# Designing a minibinder against an alphaproteobacterial DHFR domain-containing protein

The target is a DHFR domain-containing protein from Alphaproteobacteria.

Target sequence: MTVNLIAAVGRRGQIGRDGVLPWSRPDDLAWFQRQTMGGVIVFGHRTYHDLIKKPSRFLGRIVRNFERHHRPSSVIADLGRLYPGWPIWVAGGSATYRAFAPFVDGLKLISAIDYDNDPADDHRHVFFPFDAYGISWGDGIG

Starting binder sequence: SEEERKRAIIRFLERQLRRVRRFRRENGSSPNSRRYERFLRLMLIQVREFPDNISAEDFEYIMYILISLRAIFLFLIRLEKKKKKKKQ

A model of the two together, with the target as the first chain:
């Protein structure tokens, strides 16, 4: 069982604004679906509850909720028992990406989205925790 | 109708499940044939829990996923069978 990272990030690492994606990119959504198909997707509590409103979006994947009181190692062990040989995809949000960073031993798929916000609006945005993954990020990587 | 869409999805999945089970009986179990069968069983469980009315938009999305997965798995299974014949 491998633990993999998947993320789409804006030019400065944006992954959300006011709890939702600040872009609408059908090709990015299709990419995410293709990459995670037949796998177990780990989402944080807030993202998980938004997704269960549209259960057809889960078809072909197992979605596991991750909450602050959970331990990533326990979640991974449980998933390994329930779904042996299935890849695990850590898919956000920011706290979930950070909590699972020490356990990601597989693929690290980061898609660069041509999005940036006015700096005055930064306080409404959530950013990918590049430091937790030892990744240097900037416009020149994109 | 919306109710007919759910039944059509279930029939598609049941047909593919019967076909992969027959393939495994006749040709032996392979890793991708085992994965496809497990996957079809999971999707049947998930679809049966969907609301009885499925919108046209959701139906198109679901069928796109199912057709794409069938194509991928049939290709992988045929590739495994071809490699097995060469080794024998």

Every structure and binding outcome here is computed, and none has been measured.

## Trial 1

What does L69N do in the binder's helix 3? Predicted binding is about the same. L69 rests against target M37, which the polar asparagine only grazes, so this hydrophobic contact seems dispensable. The starting design remains the reference, the best design so far and the basis for the next trial.

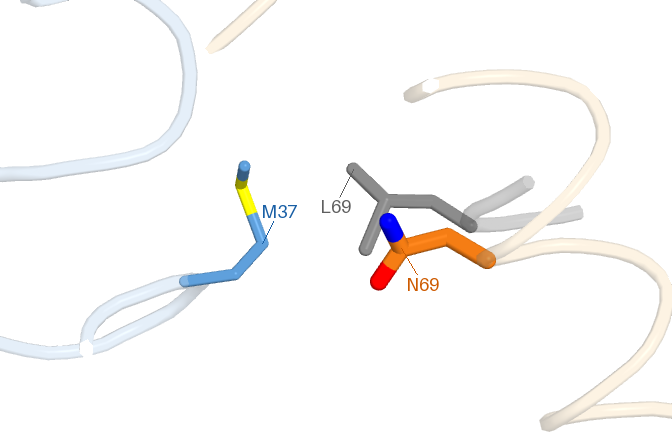
L69N beside target M37, with the old side chain gray, the new one orange and target residues blue. Here and below, any dashes link polar atoms that lie close in one sampled model; the description keeps to bonds found in a majority of the models.

## Trial 2

How does L42K, in helix 2, fare? It ranks lower. Binder L42 packs against target I62 and W86, whereas the lysine variant cannot be placed reliably on the target. A charged group probably suits this hydrophobic patch poorly, and leucine stays.

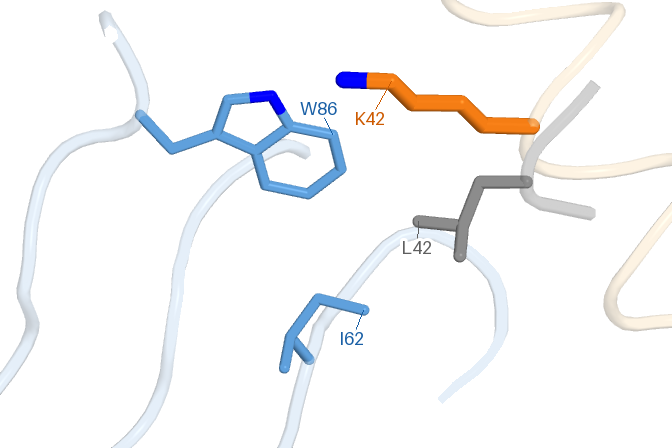
L42K with target I62 and W86.

## Trial 3

What follows from Q46L, one turn further along helix 2? Computed binding goes down. Binder Q46 lies against target L59 and hydrogen-bonds to the backbone of target G60 and R61. The variant's pose is uncertain, but leucine's side chain cannot make such bonds, a likely reason for the decline. Q46 is kept.

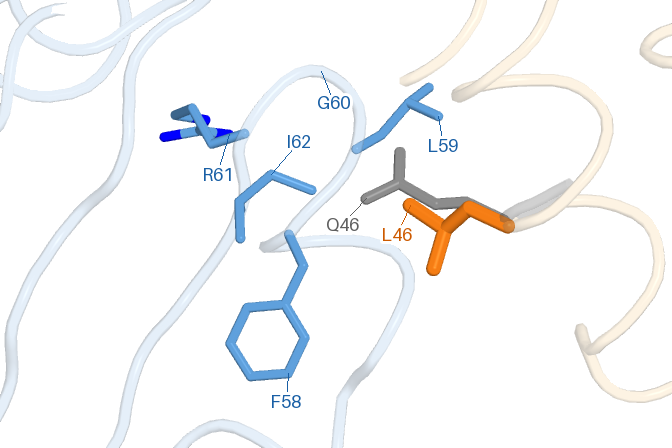
Q46L, with the variant laid onto the earlier design's pose, beside target F58, L59, G60, R61 and I62.

## Trial 4

Does F50Y, in the loop after helix 2, make a difference? The design ranks about level with the reference. Binder F50 sits against target P55 and S56, and tyrosine keeps only the proline contact.

Elsewhere, binder R35 and R38 gain hydrogen bonds to the target backbone, while binder F39 leaves target G38 and binder I62 leaves target S56. These shifts may offset one another, and the substitution is not carried forward.

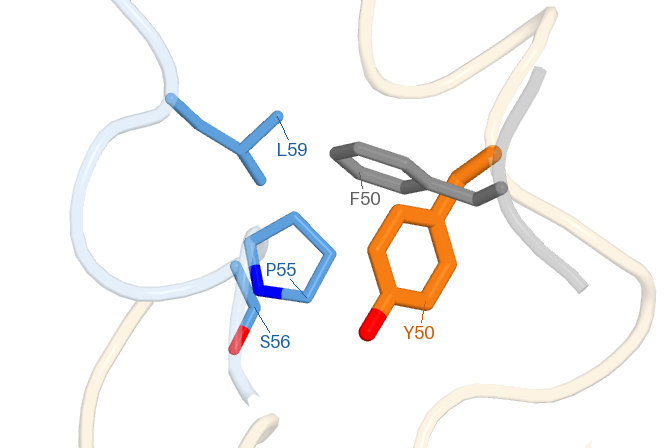
F50Y with target P55, S56 and L59.

## Trial 5

What happens with Q46Y? Predicted binding is weaker, and the binder's position becomes uncertain. Tyrosine can form hydrogen bonds, but its hydroxyl sits at the far end of a rigid ring. Taken with Q46L, this suggests that the backbone of target G60 and R61 needs the reach and geometry of glutamine's amide. The reference stands.

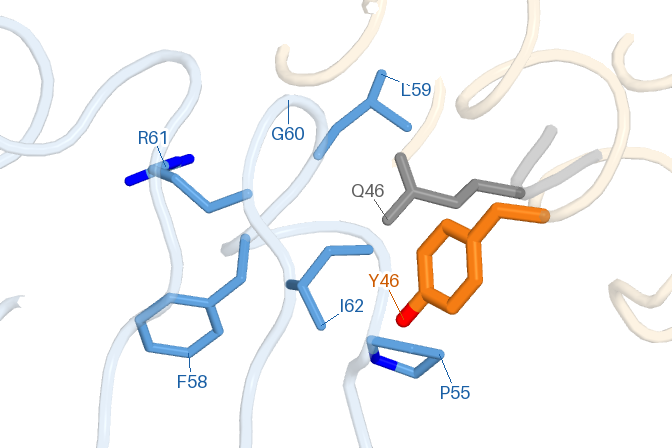
Q46Y with target P55, F58, L59, G60, R61 and I62.

## Trial 6

How does the helix 3 pair D58Y/Y61A compare? It is inferior by the score, and neither substitution is kept. In the reference, binder D58 just brushes target K54 and S56, while binder Y61 hydrogen-bonds to target Q33 and packs against Q33 and R57.

The variant has no dependable pose. Losing a negative charge near a lysine, adding a ring at 58 or removing one at 61 could each matter, and this trial cannot separate them.

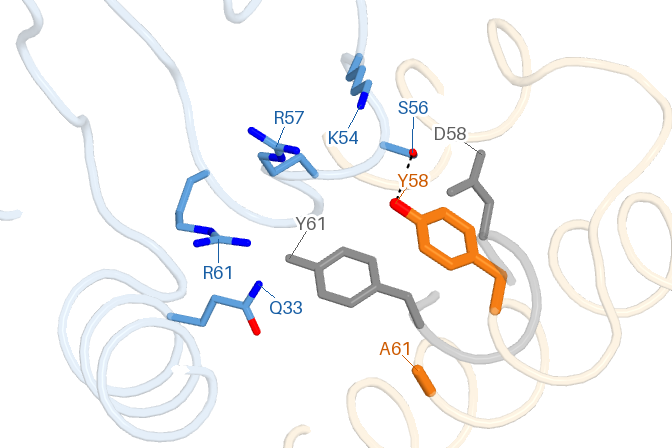
D58Y/Y61A with target Q33, K54, S56, R57 and R61.

## Trial 7

What does F39K do in helix 2? Predicted binding is stronger. Binder F39 packs against target M37 and G38, and lysine retains only the G38 contact. Binder I62 also loses touch with target S56.

Lost contacts do not explain a gain, though a flexible chain may fit beside this target loop more easily than a broad ring. The F39K design becomes the reference.

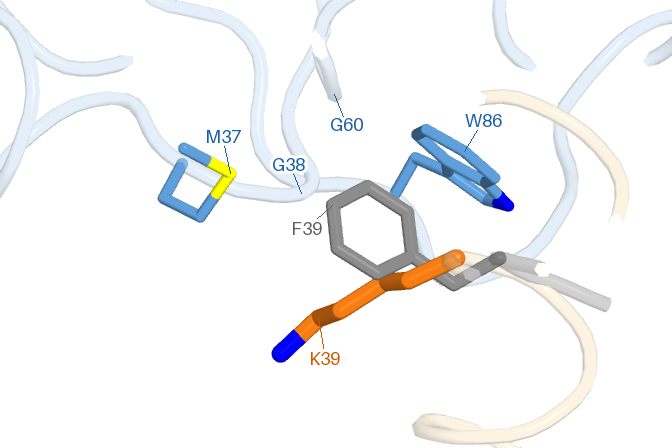
F39K with target M37, G38, G60 and W86.

## Trial 8

What comes of L42I? The modelled interface deteriorates. Binder L42 now nestles against target G60, R61, I62 and W86, but the isoleucine variant finds no clear placement. Isoleucine matches leucine in size and is just as oily, yet branches closer to the backbone, so shape seems to matter here as well as hydrophobicity. Leucine remains.

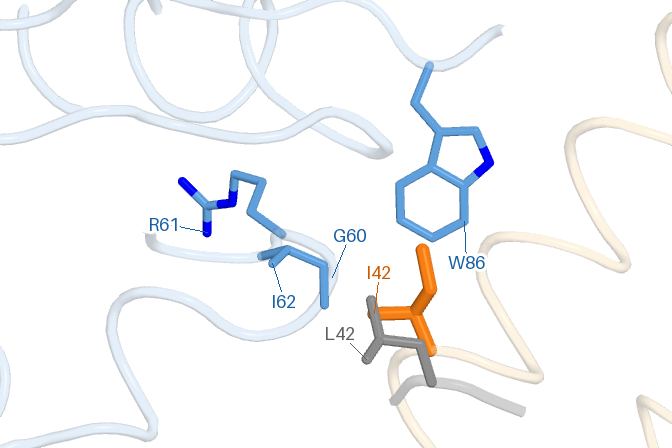
L42I with target G60, R61, I62 and W86.

## Trial 9

How does R38Y, also in helix 2, perform? The variant ranks lower and is set aside. Binder R38 lies against target W86, and with tyrosine the pose is unresolved. Arginine offers a long, flexible chain and a positive charge that can interact favorably with a tryptophan ring, features that tyrosine may be unable to replace.

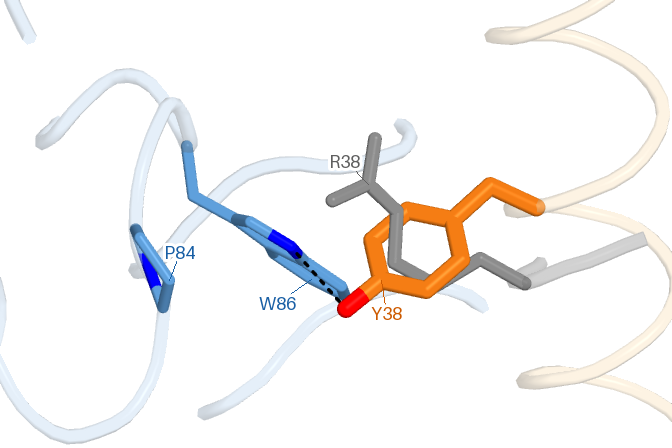
R38Y with target P84 and W86.

## Trial 10

What is the effect of R38V/L42F? Computed binding goes down, so the reference is unchanged. Both original residues touch target W86, and L42 also meets target G60, R61 and I62. The variant cannot be positioned with confidence. Valine may be too short or phenylalanine too bulky, but neither is tested alone.

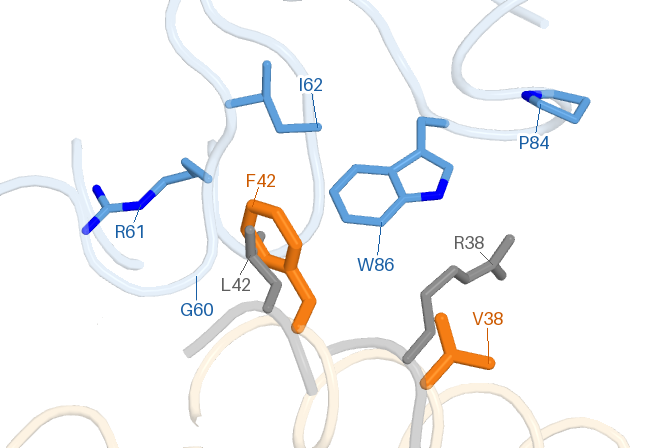
R38V/L42F with target G60, R61, I62, P84 and W86.

## Trial 11

Where does Y61Q, in helix 3, leave the design? It is roughly equal by the score. Binder Y61 packs against target R57 in this reference, while glutamine makes no consistent contact with the target. The ring therefore appears to contribute little, which cautions against blaming its removal for the D58Y/Y61A result. With no gain, Y61 stays.

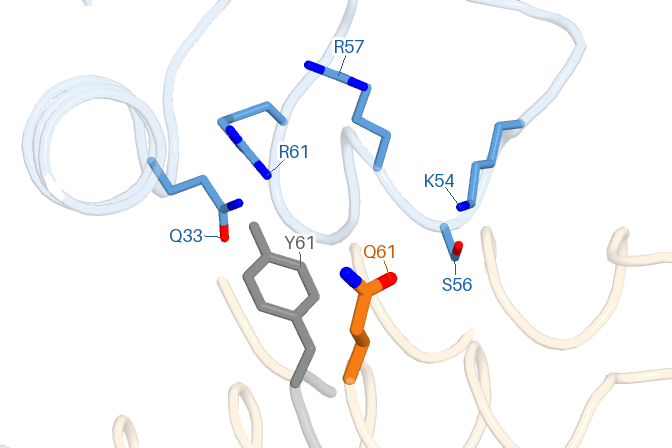
Y61Q with target Q33, K54, S56, R57 and R61.

## Trial 12

What happens when L42I/I65V changes helices 2 and 3 together? Predicted binding is weaker, and the pair is dropped. Binder L42 normally meets the patch around target I62 and W86, and binder I65 touches target Q33. The variant's arrangement is uncertain. Since L42I already ranks lower alone, the result says little about shortening residue 65.

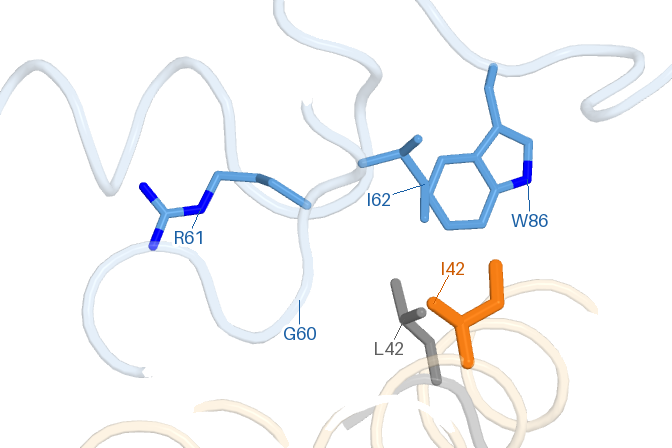
The L42I substitution with target G60, R61, I62 and W86.

## Trial 13

How does M43F, in helix 2, turn out? It ranks far lower. Binder M43 packs against target L59 and G60, and phenylalanine leaves the complex without a trustworthy pose. Methionine is slender and can bend along a surface, whereas a rigid ring may crowd this loop. M43 is retained.

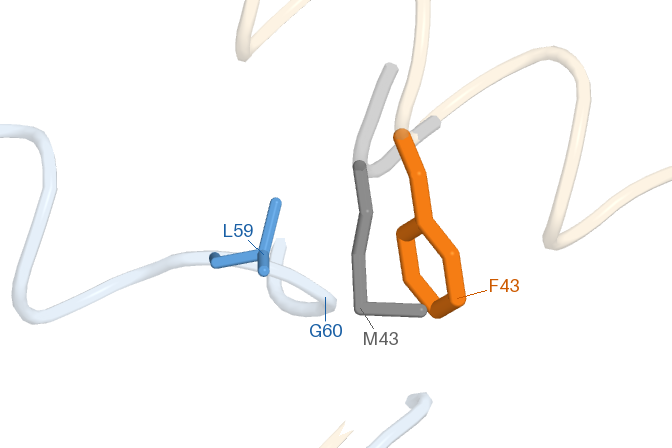
M43F with target L59 and G60.

## Trial 14

What does I62T do in the binder's helix 3? The design is inferior by the score. Binder I62 rests on target L59, and the threonine variant has no well-defined placement. Threonine keeps the branched shape but is smaller and more polar, probably making it a poorer partner for leucine. Isoleucine stays.

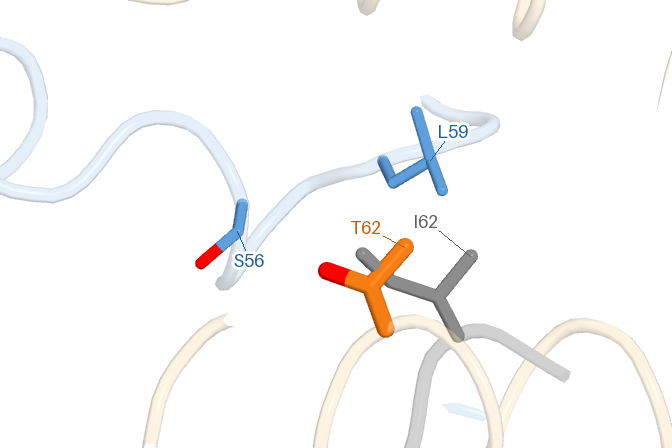
Binder I62T with target S56 and L59.

## Trial 15

What follows from K39A in helix 2? Computed binding goes up sharply. Binder K39 touches target G38, while alanine packs against target M37. Binder R35 gains hydrogen bonds to the backbone of target Q35 and M37, and binder R38 to that of target G38.

Similar bonds appear with F50Y without a gain, so they are unlikely to be the whole explanation. The progression from phenylalanine through lysine to alanine suggests that less bulk at 39 lets the helix settle against the target loop. This design is the new reference.

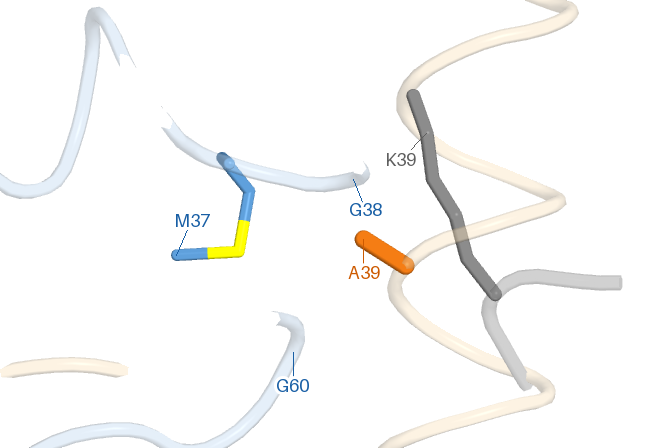
K39A with target M37, G38 and G60.

## Trial 16

How does R38Y/V47I, both in helix 2, compare? The modelled interface deteriorates greatly. Tyrosine still packs against target W86 but lacks arginine's hydrogen bond to the backbone of target G38. Binder V47 sits against target L59, which the larger isoleucine only skims. Binder A39 also loses target M37, and binder F50 loses target L59.

R38Y is a plausible contributor, having ranked lower on the previous reference, but the share due to V47I is unknown. Neither is kept.

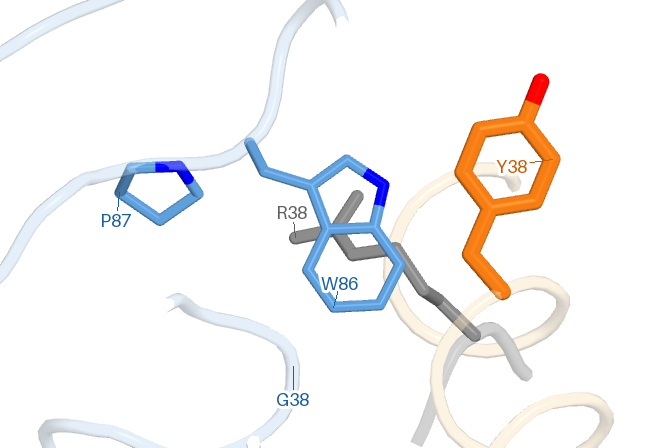
The R38Y substitution with target G38, W86 and P87.

## Trial 17

What comes of L69N/I72N in helix 3? The design ranks higher and becomes the reference. The asparagines keep the partners of the residues they replace, target M37 for 69 and target R34 for 72. Binder D58 gains a salt bridge with target K54, while binder R35 loses its hydrogen bond to the backbone of target Q35.

Polar side chains may suit these sites, and the salt bridge may help. L69N alone makes little difference in the starting design, but that background differs, so neither substitution can take sole credit.

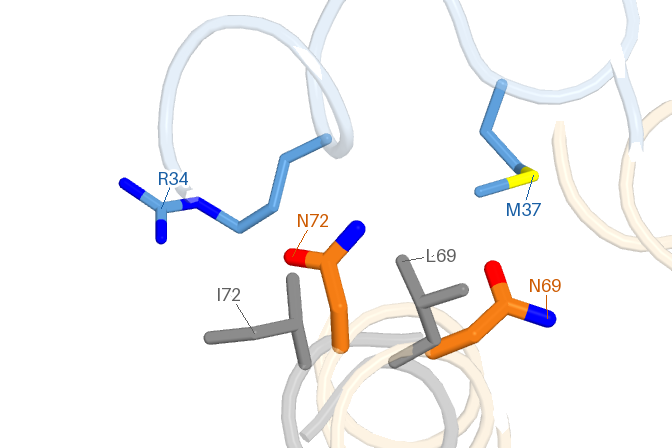
L69N/I72N with target R34 and M37.

## The resulting design

The best design overall carries F39A/L69N/I72N. It ranks far higher than the start, and its interface is predicted with confidence.

Final binder sequence: SEEERKRAIIRFLERQLRRVRRFRRENGSSPNSRRYERALRLMLIQVREFPDNISAEDFEYIMYILISNRANFLFLIRLEKKKKKKKQ

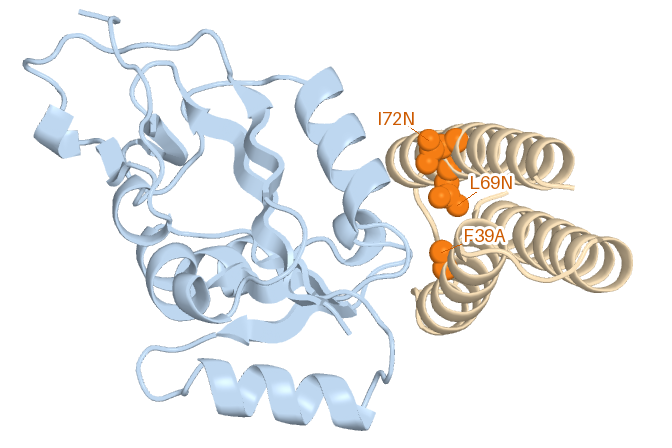
The whole final complex, with the target pale blue, the binder pale orange and side chains that differ from the start as orange spheres.

## What this target wants from a binder

The predictions favor an interface carried mainly by the binder's helix 2. They favor leucine at 42 against target I62 and W86, flexible methionine at 43 against target L59 and G60, and glutamine at 46 to hydrogen-bond with the backbone of target G60 and R61. Arginine at 38 reaches both target W86 and the G38 backbone, and position 39 does best with a small alanine beside target M37.

In helix 3, the predictions prefer hydrophobic isoleucine to threonine at 62, and favor the asparagine pair at 69 and 72, with D58 facing target K54. Binder position 50 tolerates tyrosine and position 61 tolerates glutamine, without computed benefit.

The predictions argue against bulk at binder position 39, aromatic rings at 38, 43 and 46, leucine in place of the amide at 46, and either a positive charge or branching near the backbone at 42.